Tuning an antibody against a bacterial FeoA-like domain

The starting design is an antibody Fv, a paired heavy and light variable domain, sitting against a loop-rich face of a bacterial ferrous iron transporter FeoA-like domain-containing protein. All structures and outcomes here come from a model's predictions, not from lab measurements.

Target: MKSLLEIPAHTTVKIISVSGGKGSRRILAQLGMGIGSMIKIKRNAPFAGPLLIENHGASVAIGRGVAAKIMVEEI

Starting design: VH: EVQLVESGPGLVKPSETLSLTCTVSRFSISNQGWTWIRQPPGKGLEWIGGILDSGNAAYSSWAKSRVTISVDTSKNQFSLKLSSVTAADTAVYYCARAGSIDSDGSYEFDLWGQGTLVTVSS VL: DIQMTQSPSSLSASVGDRVTITCQSIKSISSSSVGWYQQKPGKAPKLLIYEATKLHSGVPSRFSGSGSGTDFTLTISSLQPEDFATYYCAGEDRASGTWTFGQGTKVEIK

Folding the sequences together gives this model.
């Protein structure tokens, strides 16, 4: 089980847990994601830029602070 | 032909500000990351910081209090300002691209300028 | 900032030798952000390996990278005269967006 920030680009993962309380889970829920969601890493913007992921064909940007709290399993 | 060129004064007095510009040619500065790396004489590479064309920047912990990196998209340039220099800041300064090697994946320092020596001396 | 430690600091080798250089980070990092760089005296570094294992365009196939987590390796399968240089690993702490180079490994002719 790894943090979402550790996952290489072009990798599909499943969200296993979210640390950091209601704020982090609310942000994910607003983006249509939660525990059990299958997402793909598309791009990591350098220099503390956002993580770009794909959820059900849609591209979503996630700040690195939130991404650090998302624990995933590679498929 | 050189695609990134560092320019600026080669000699800076202690306590003053080191100011360098990297001019990018034959590439758009947009949608890429840009970084400054230095190398003190006889020593290894030291990452200073980097910036996106959007203005989002990250700095090494030692650089945060003294360094500003800026982008000027209209001139296709990015710059380094390092304040309050001492002899320890004498180094070759490189600018580099933090480019996406794959179409939408990872970034690495894939294109470097030739470097410019900056000496901090009275 | 993460700490990247290379081993060895220097080595002497002959043409044709197999050379292995290791790089260790203090904490686990994404292989996506791990690169290996070659620098010859008086010149800017060149990217050799990106994403820990992938060969950059124009780099000879005798260069290879491996590793994940905290431990990464650059291998030169059969050292050539043009390979005598200093090699650096680099990696990113994705939480802070900061990068660190290893201290370098000088490969010298025996």
């Amino acid at each position: 089980m790894k943090s979402l920030l550790e996952i290489p680009a072009h990798t599909t993962v499943k969200i296993i847990s979210v640390s950091g309380g209601k704020g982090s889970r609310r942000i994910l829920a607003q983006l249509g994601m939660g525990i059990g969601s299958m997402i793909k890493i598309k791009r990591n913007a350098p220099f503390a830029g956002p993580l770009l992921i794909e959820n059900h064909g849609a591209s979503v940007a996630i700040g690195r602070g939130v991404a650090a709290k998302i624990m995933v399993e590679e498929i | 032909e050189v695609q990134l060129v560092e320019s600026g004064p080669g000699l800076v007095k202690p306590s003053e500000t080191l100011s360098l510009t990297c001019t990018v040619s034959r590439f758009s500065i947009s949608n890429q990351g840009w970084t400054w790396i230095r190398q003190p004489p006889g020593k290894g590479l030291e990452w200073i910081g980097g910036i996106l064309d959007s203005g989002n920047a990250a700095y090494s912990s030692w650089a945060k209090s003294r360094v500003t990196i800026s982008v000027d998209t209209s001139k296709n340039q990015f710059s380094l300002k390092l304040s309050s220099v001492t002899a320890a800041d004498t180094a070759v300064y490189y600018c580099a691209r933090a480019g996406s090697i794959d179409s939408d994946g990872s970034y690495e320092f894939d294109l470097w300028g030739q470097g410019t020596l900056v000496t901090v001396s009275s | 900032d993460i700490q990247m430690t290379q081993s060895p600091s220097s080595l002497s080798a002959s043409v044709g030798d197999r050379v292995t250089i290791t790089c260790q980070s203090i904490k686990s990092i994404s292989s996506s952000s791990v690169g290996w760089y070659q620098q010859k005296p008086g010149k800017a570094p060149k990217l050799l390996i990106y994403e820990a294992t992938k060969l950059h365009s124009g780099v000879p196939s005798r260069f290879s990278g491996s590793g994940s987590g905290t431990d990464f390796t650059l291998t030169i399968s059969s050292l050539q005269p043009e390979d005598f240089a200093t090699y650096y690993c680099a990696g990113e702490d994705r939480a802070s967006g900061t990068w660190t180079f290893g201290q370098g490994t000088k490969v010298e002719i025996k």

Numbering runs sequentially along each chain, with no antibody-specific scheme. Target Phe47 is surrounded by heavy Thr35, Trp47, Ala58, Ala98 and Phe109, along with light Trp99. Beside it, heavy Leu52 and Tyr107 lean against target Pro46. The light chain covers the target's N-terminal stretch, Leu5 to Ala9, and light Glu92 forms a salt bridge with target Arg64. Each variant is compared with its parent, the best design so far.

What happens with heavy D102N and S106G, both in CDR-H3?

Result: Predicted affinity is essentially unchanged, and the parent stays. Heavy position 102 has no steady target contact as Asp or Asn, and Gly106 gives up only a faint touch on target Ala9. Light Ser32 and Arg94 lose hydrogen bonds to the target backbone, at no evident cost.

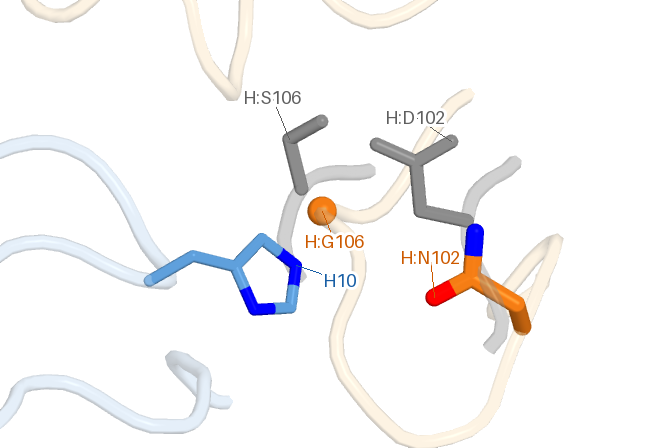
Heavy S106G and D102N near target His10, with old side chains in gray, new ones in orange and target residues in blue. Throughout, dashed lines are the polar contacts of just the one model drawn; the text follows the consensus of the predictions, so the two can differ.

How do heavy G50M, N56R and A58S fare together in CDR-H2?

Result: Predicted affinity is lower. In the parent, heavy Gly50 grazes target Phe47, Asn56 hydrogen-bonds to its backbone, and Ala58 rests against it. The variant has no reliable pose to inspect, but added bulk and polarity could both be unwelcome around an aromatic ring.

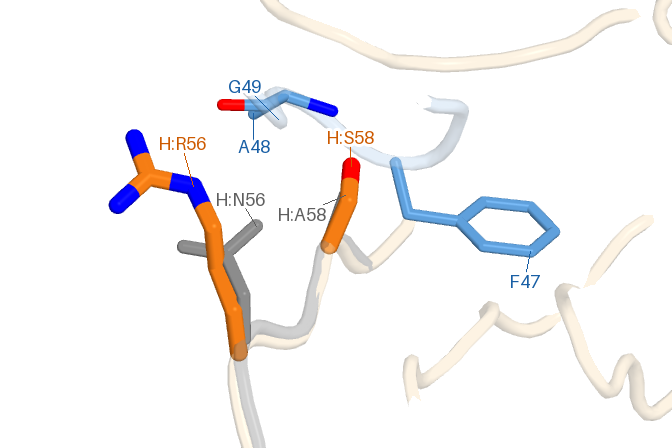
Heavy N56R and A58S, laid onto the parent's pose, with target Phe47, Ala48 and Gly49.

What about heavy G50V in CDR-H2, with D104G and S106N in CDR-H3?

Result: This variant also has lower predicted affinity, and its placement is uncertain. Val50 adds a branched side chain close to target Phe47, while Gly104 removes the Asp that hydrogen-bonds to target His10. Either might hurt, and the part played by Asn106 is unknown.

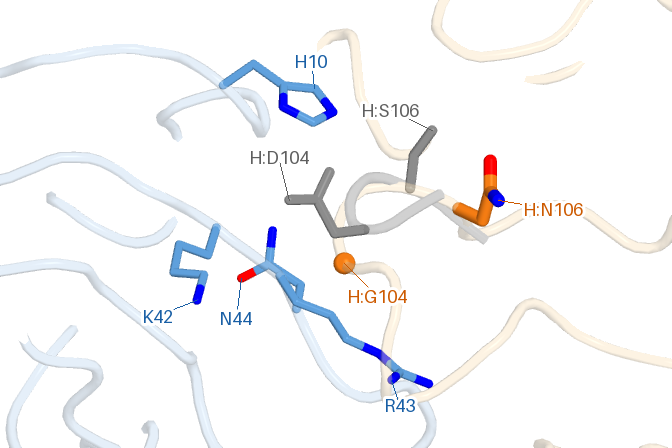
Heavy D104G and S106N, overlaid on the parent's pose, with target His10, Lys42, Arg43 and Asn44.

What comes of combining heavy T35M and L52Q with light S30K?

Result: Predicted affinity falls. The original residues touch target Phe47, Pro46 and Glu6, respectively. Lys might seem a natural partner for that glutamate, but the model finds no dependable pose to show such a pairing. The longer Met35 may crowd Phe47.

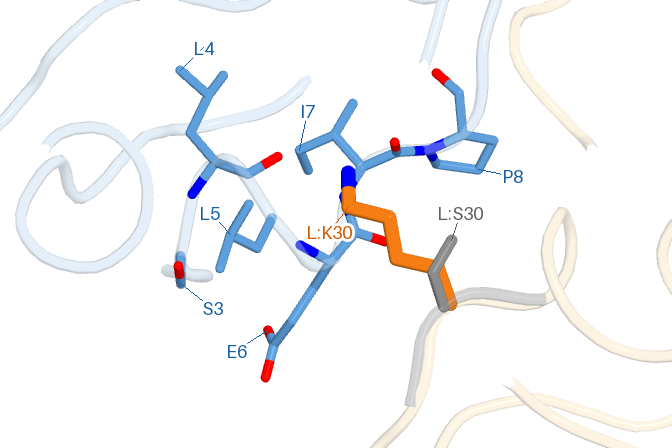
Light S30K, placed on the parent's pose, beside target Ser3 through Pro8.

And if heavy L52Q is paired with heavy I101G in CDR-H3?

Result: Predicted affinity is higher, and this variant becomes the parent. Gln52 lies against target Pro46 as Leu did, while position 101 has no steady contact before or after. Heavy Tyr107 gains a hydrogen bond to the backbone of target Asn44, heavy Asn56 shifts from target Phe47 to Gly49, and light Ser32 loosens its hold. The gain may come from this resettling, though neither mutation can claim it alone.

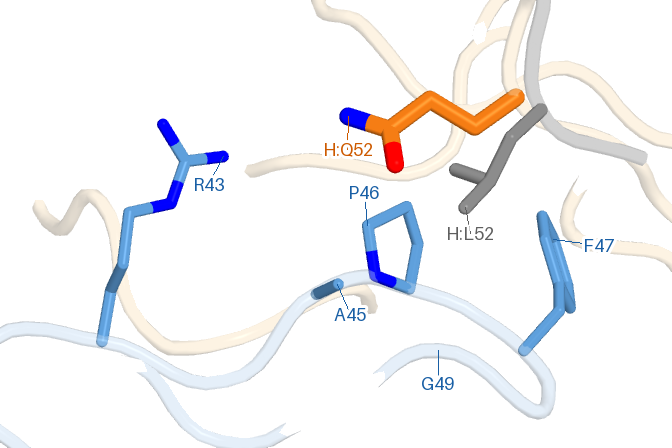
Heavy L52Q with target Arg43, Ala45, Pro46, Phe47 and Gly49.

What do heavy N31Y in CDR-H1 and G50A in CDR-H2 do?

Result: Predicted affinity is much lower, with no trustworthy pose. In the parent, heavy Asn31 only brushes target Arg43. Even a methyl group at position 50 may be too much beside target Phe47, although the bulky Tyr31 could also be responsible.

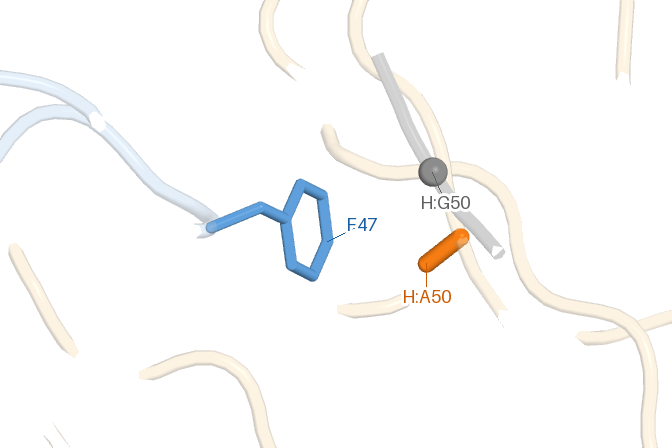
Heavy G50A next to target Phe47.

How does CDR-L3 take light E92S and G97Y?

Result: Predicted affinity drops sharply. Ser92 cannot keep the salt bridge to target Arg64, and Tyr97 puts a large ring where glycine sits close to target Phe47, Ala48 and Arg64. Lost charge pairing and crowding are both plausible, but the pose is too uncertain to tell.

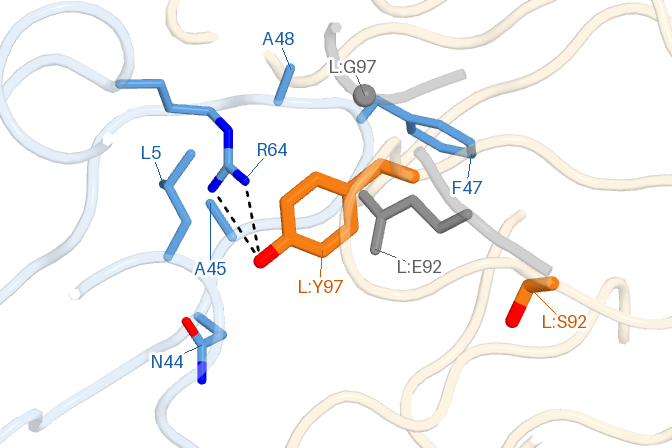
Light G97Y and E92S with target Leu5, Asn44, Ala45, Phe47, Ala48 and Arg64.

What follows from light S32P and S33Y, neighbors in CDR-L1?

Result: Predicted affinity is much higher, making this the new parent. Light Ser32 only skims target Pro8, whereas Pro32 nestles against both Glu6 and Pro8. Ser33 has no steady contact, but Tyr33 reaches far enough to hydrogen-bond with target Asn44 and the backbone of Ala9. Heavy Gly105 and light Arg94 also gain hydrogen bonds to Asn44. Proline may steady the loop while tyrosine spans the gap, though their contributions cannot be separated.

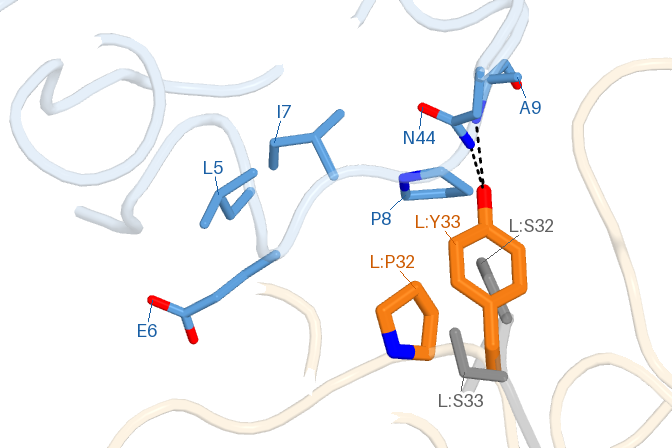
Light S32P and S33Y with target Leu5 through Ala9 and Asn44.

Where do heavy G50L and D104H lead when joined by light G97A?

Result: The variant has far lower predicted affinity and no settled pose. Heavy Asp104 is by now only loosely in touch with target His10, Arg43 and Asn44. Both glycines border target Phe47, so filling that space is a likely problem. Every variant replacing either glycine has fared worse, always with other mutations present.

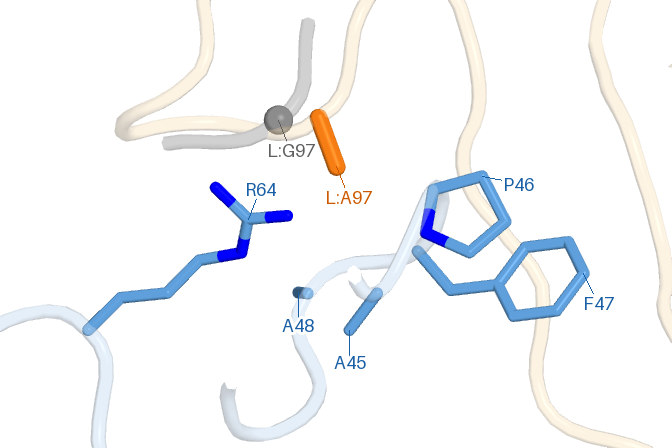
Light G97A with target Ala45 through Ala48 and Arg64.

What is the effect of heavy Q52A, S100E and D104H?

Result: Predicted affinity is again much lower. Ala52 still meets target Pro46, position 100 remains without steady contact, and His104 loses the faint contacts Asp had. Heavy Asp102 picks up a hydrogen bond to target His10, but light Pro32 leaves target Glu6 and Pro8, and light Tyr33 loses its bond to Ala9. These heavy-chain mutations seem to unseat the light chain indirectly.

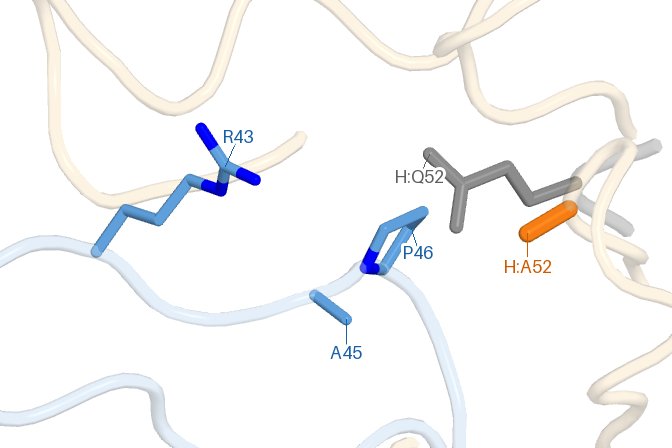
Heavy Q52A with target Arg43, Ala45 and Pro46.

How about heavy I51M and A57S in CDR-H2, plus Y107L in CDR-H3?

Result: Predicted affinity rises, and all three carry forward in a new parent. Met51, like Ile, only grazes target Phe47. Ser57 turns a glancing contact into a backbone-to-backbone hydrogen bond with Phe47, which suggests a shift in the loop. Leu107 stays against target Asn44 and Pro46 but gives up tyrosine's hydrogen bond and its contact with Ala45. Heavy Gly105 lets go of Asn44, while light Tyr33 settles against it and heavy Asp104 gains a backbone hydrogen bond to target His10. The smaller leucine may give its neighbors room.

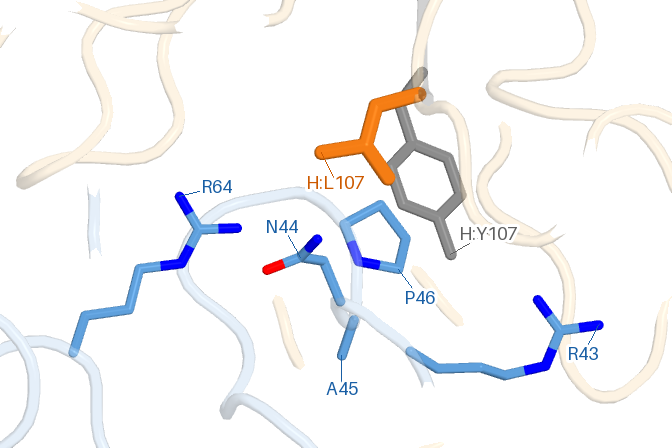
Heavy Y107L with target Arg43 through Pro46 and Arg64.

What if heavy L107Y brings the tyrosine back, alongside heavy S100E and D104H?

Result: Predicted affinity is lower. Tyr107 regains target Ala45 and the bond to the Asn44 backbone, yet His104 keeps only a slight touch on target His10, and heavy Thr35 loses Phe47. Glu100 again has no steady partner. Both variants carrying S100E and D104H do worse, so this is no clean comparison of Tyr with Leu.

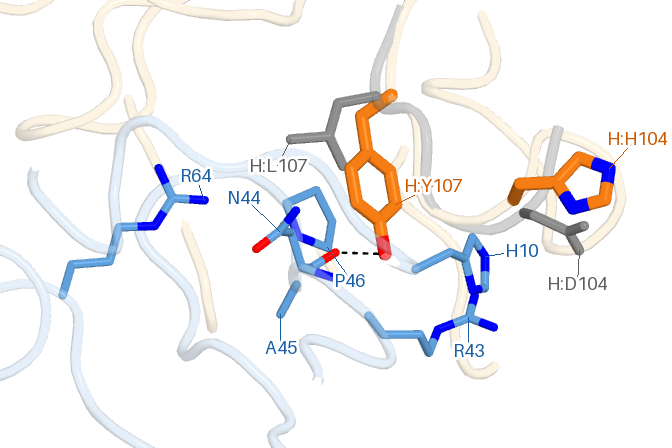
Heavy L107Y and D104H with target His10, Arg43 through Pro46, and Arg64.

What happens when heavy N56V in CDR-H2 accompanies light R94N in CDR-L3?

Result: A large drop in predicted affinity follows. Light Asn94 keeps contact with target Leu5 and the main-chain bond to Arg64, but loses arginine's hydrogen bonds to Asn44 and the Leu5 backbone, probably for lack of reach. Heavy Val56 only brushes the loop where Asn rested on target Gly49. Heavy Ser57 and light Tyr33 lose their bonds to the target backbone, and light Ile29 slips off target Glu6.

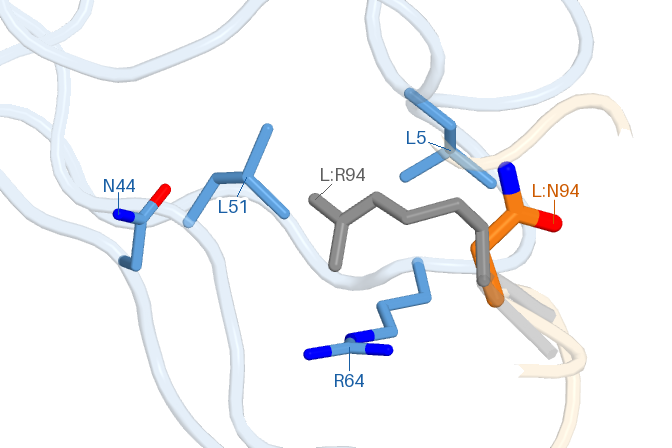
Light R94N with target Leu5, Asn44, Leu51 and Arg64.

How do heavy N56M and light R94D play out at the same positions?

Result: Predicted affinity is far below the parent's. Light Arg94 sits near target Arg64, so an opposite charge looks attractive, but Asp94 forms no salt bridge and retains only the main-chain bond. Heavy Met56 touches target Ala48 as well as Gly49, yet the losses at heavy Ser57 and light Ile29 and Tyr33 recur. Arginine's length and hydrogen bonding seem to outweigh any repulsion.

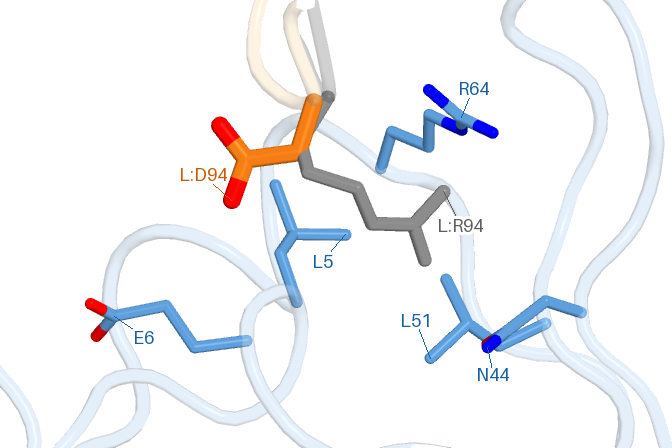
Light R94D with target Leu5, Glu6, Asn44, Leu51 and Arg64.

What about light D93E and R94I, side by side in CDR-L3?

Result: Here too, predicted affinity is much lower. Glu93 loses a marginal contact with target Arg64. Ile94 keeps the Leu5 contact and the main-chain bond to Arg64, but its side chain cannot hydrogen-bond. Light Ile29 and Tyr33 lose the same contacts with heavy Asn56 left intact, which points toward Arg94 as a support for CDR-L1.

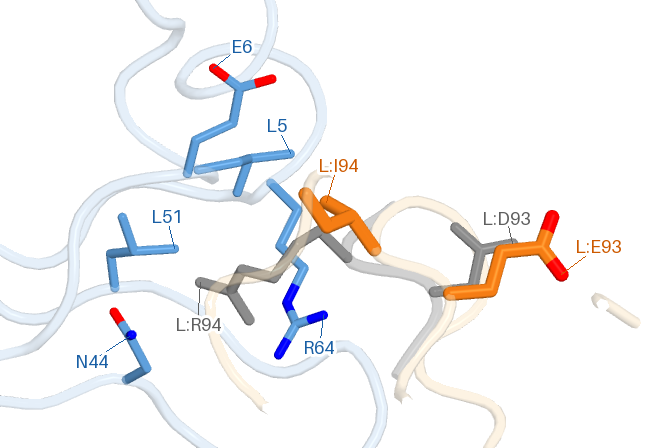
Light R94I and D93E with target Leu5, Glu6, Asn44, Leu51 and Arg64.

How do heavy G33S in CDR-H1 and light S30P and P32R in CDR-L1 fare?

Result: Predicted affinity falls steeply, although the mutated sites look well engaged. Light Pro30 keeps target Glu6, and Arg32 stays against Pro8 while hydrogen-bonding to the backbone of Glu6 and Ile7. Heavy Ser33 meets target Phe47 more fully than glycine did. However, heavy Thr35 and Ser57 lose Phe47, and heavy Asn56 loses Gly49. The added serine may nudge that target loop out of its seat.

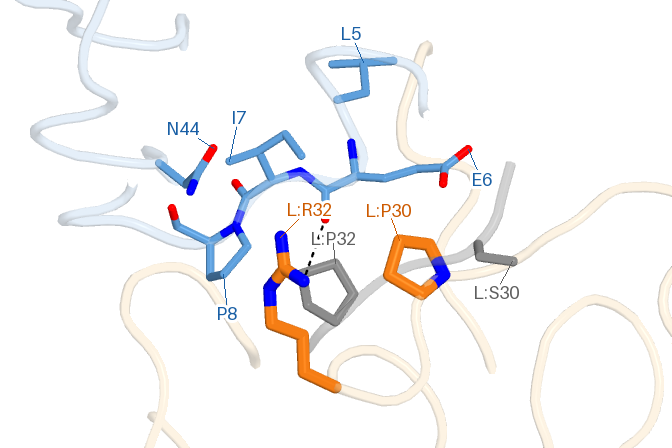
Light P32R and S30P with target Leu5 through Pro8 and Asn44.

What do light R94P and S96N do to CDR-L3?

Result: Predicted affinity is lower. Asn96, like Ser, just grazes target Ala48. Pro94 keeps the Leu5 contact and the main-chain bond to Arg64 but lacks arginine's other hydrogen bonds, and light Ile29 again leaves target Glu6. Light Tyr33 keeps its bond to target Ala9, perhaps explaining why the decline is milder than with the other Arg94 replacements.

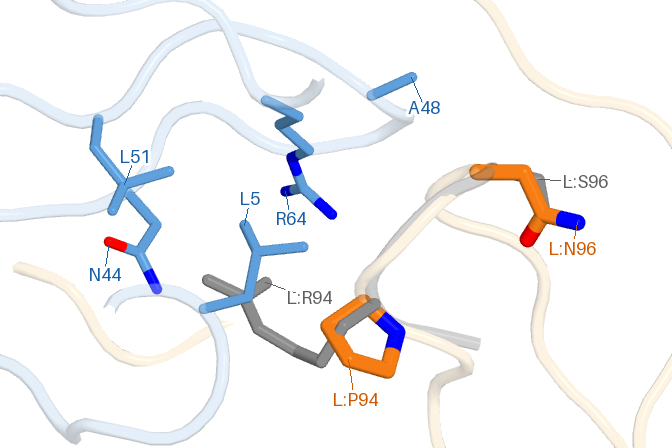
Light R94P and S96N with target Leu5, Asn44, Ala48, Leu51 and Arg64.

The best design carries heavy I51M, L52Q, A57S, I101G and Y107L, with light S32P and S33Y. Its interface is confidently modelled, and its predicted affinity is much higher than the starting design's.

Final design: VH: EVQLVESGPGLVKPSETLSLTCTVSRFSISNQGWTWIRQPPGKGLEWIGGMQDSGNSAYSSWAKSRVTISVDTSKNQFSLKLSSVTAADTAVYYCARAGSGDSDGSLEFDLWGQGTLVTVSS VL: DIQMTQSPSSLSASVGDRVTITCQSIKSISSPYVGWYQQKPGKAPKLLIYEATKLHSGVPSRFSGSGSGTDFTLTISSLQPEDFATYYCAGEDRASGTWTFGQGTKVEIK

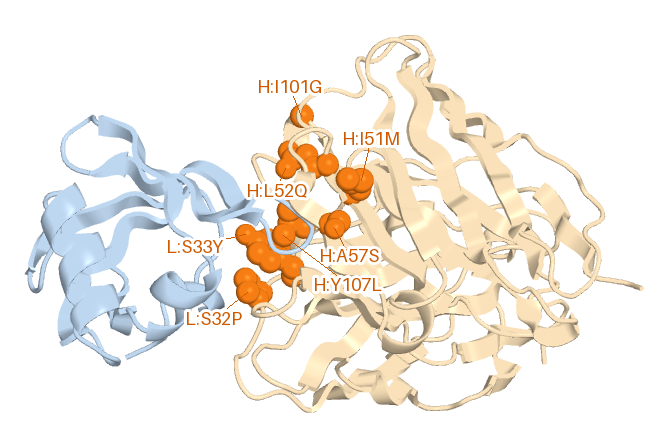
The final complex, with the target in pale blue, the binder in pale orange and side chains that differ from the start as orange spheres.

The predictions favor a roomy, largely nonpolar pocket for target Phe47, lined by heavy Thr35, Trp47, Ala58 and Ala98 and light Trp99, with glycine kept at heavy 33 and 50 and light 97. Along the same target loop, the best design has medium-sized Gln52 and Leu107 from the heavy chain against Pro46, heavy Asn56 against Gly49, and a backbone bond from heavy Ser57 to Phe47.

On the target's N-terminal stretch, they favor compact light Pro32 against Glu6 and Pro8, and long hydrogen-bonding side chains, light Tyr33 and Arg94, that link the backbone of Ala9 and Leu5 to Asn44. Acidic residues are worth keeping at light 92, opposite target Arg64, and heavy 104, beside target His10.

Since mutations always come in groups, these preferences are inferences. They argue against crowding Phe47, shortening light Arg94 even to fix an apparent charge mismatch, and gaining a local contact at the cost of the fit across both chains.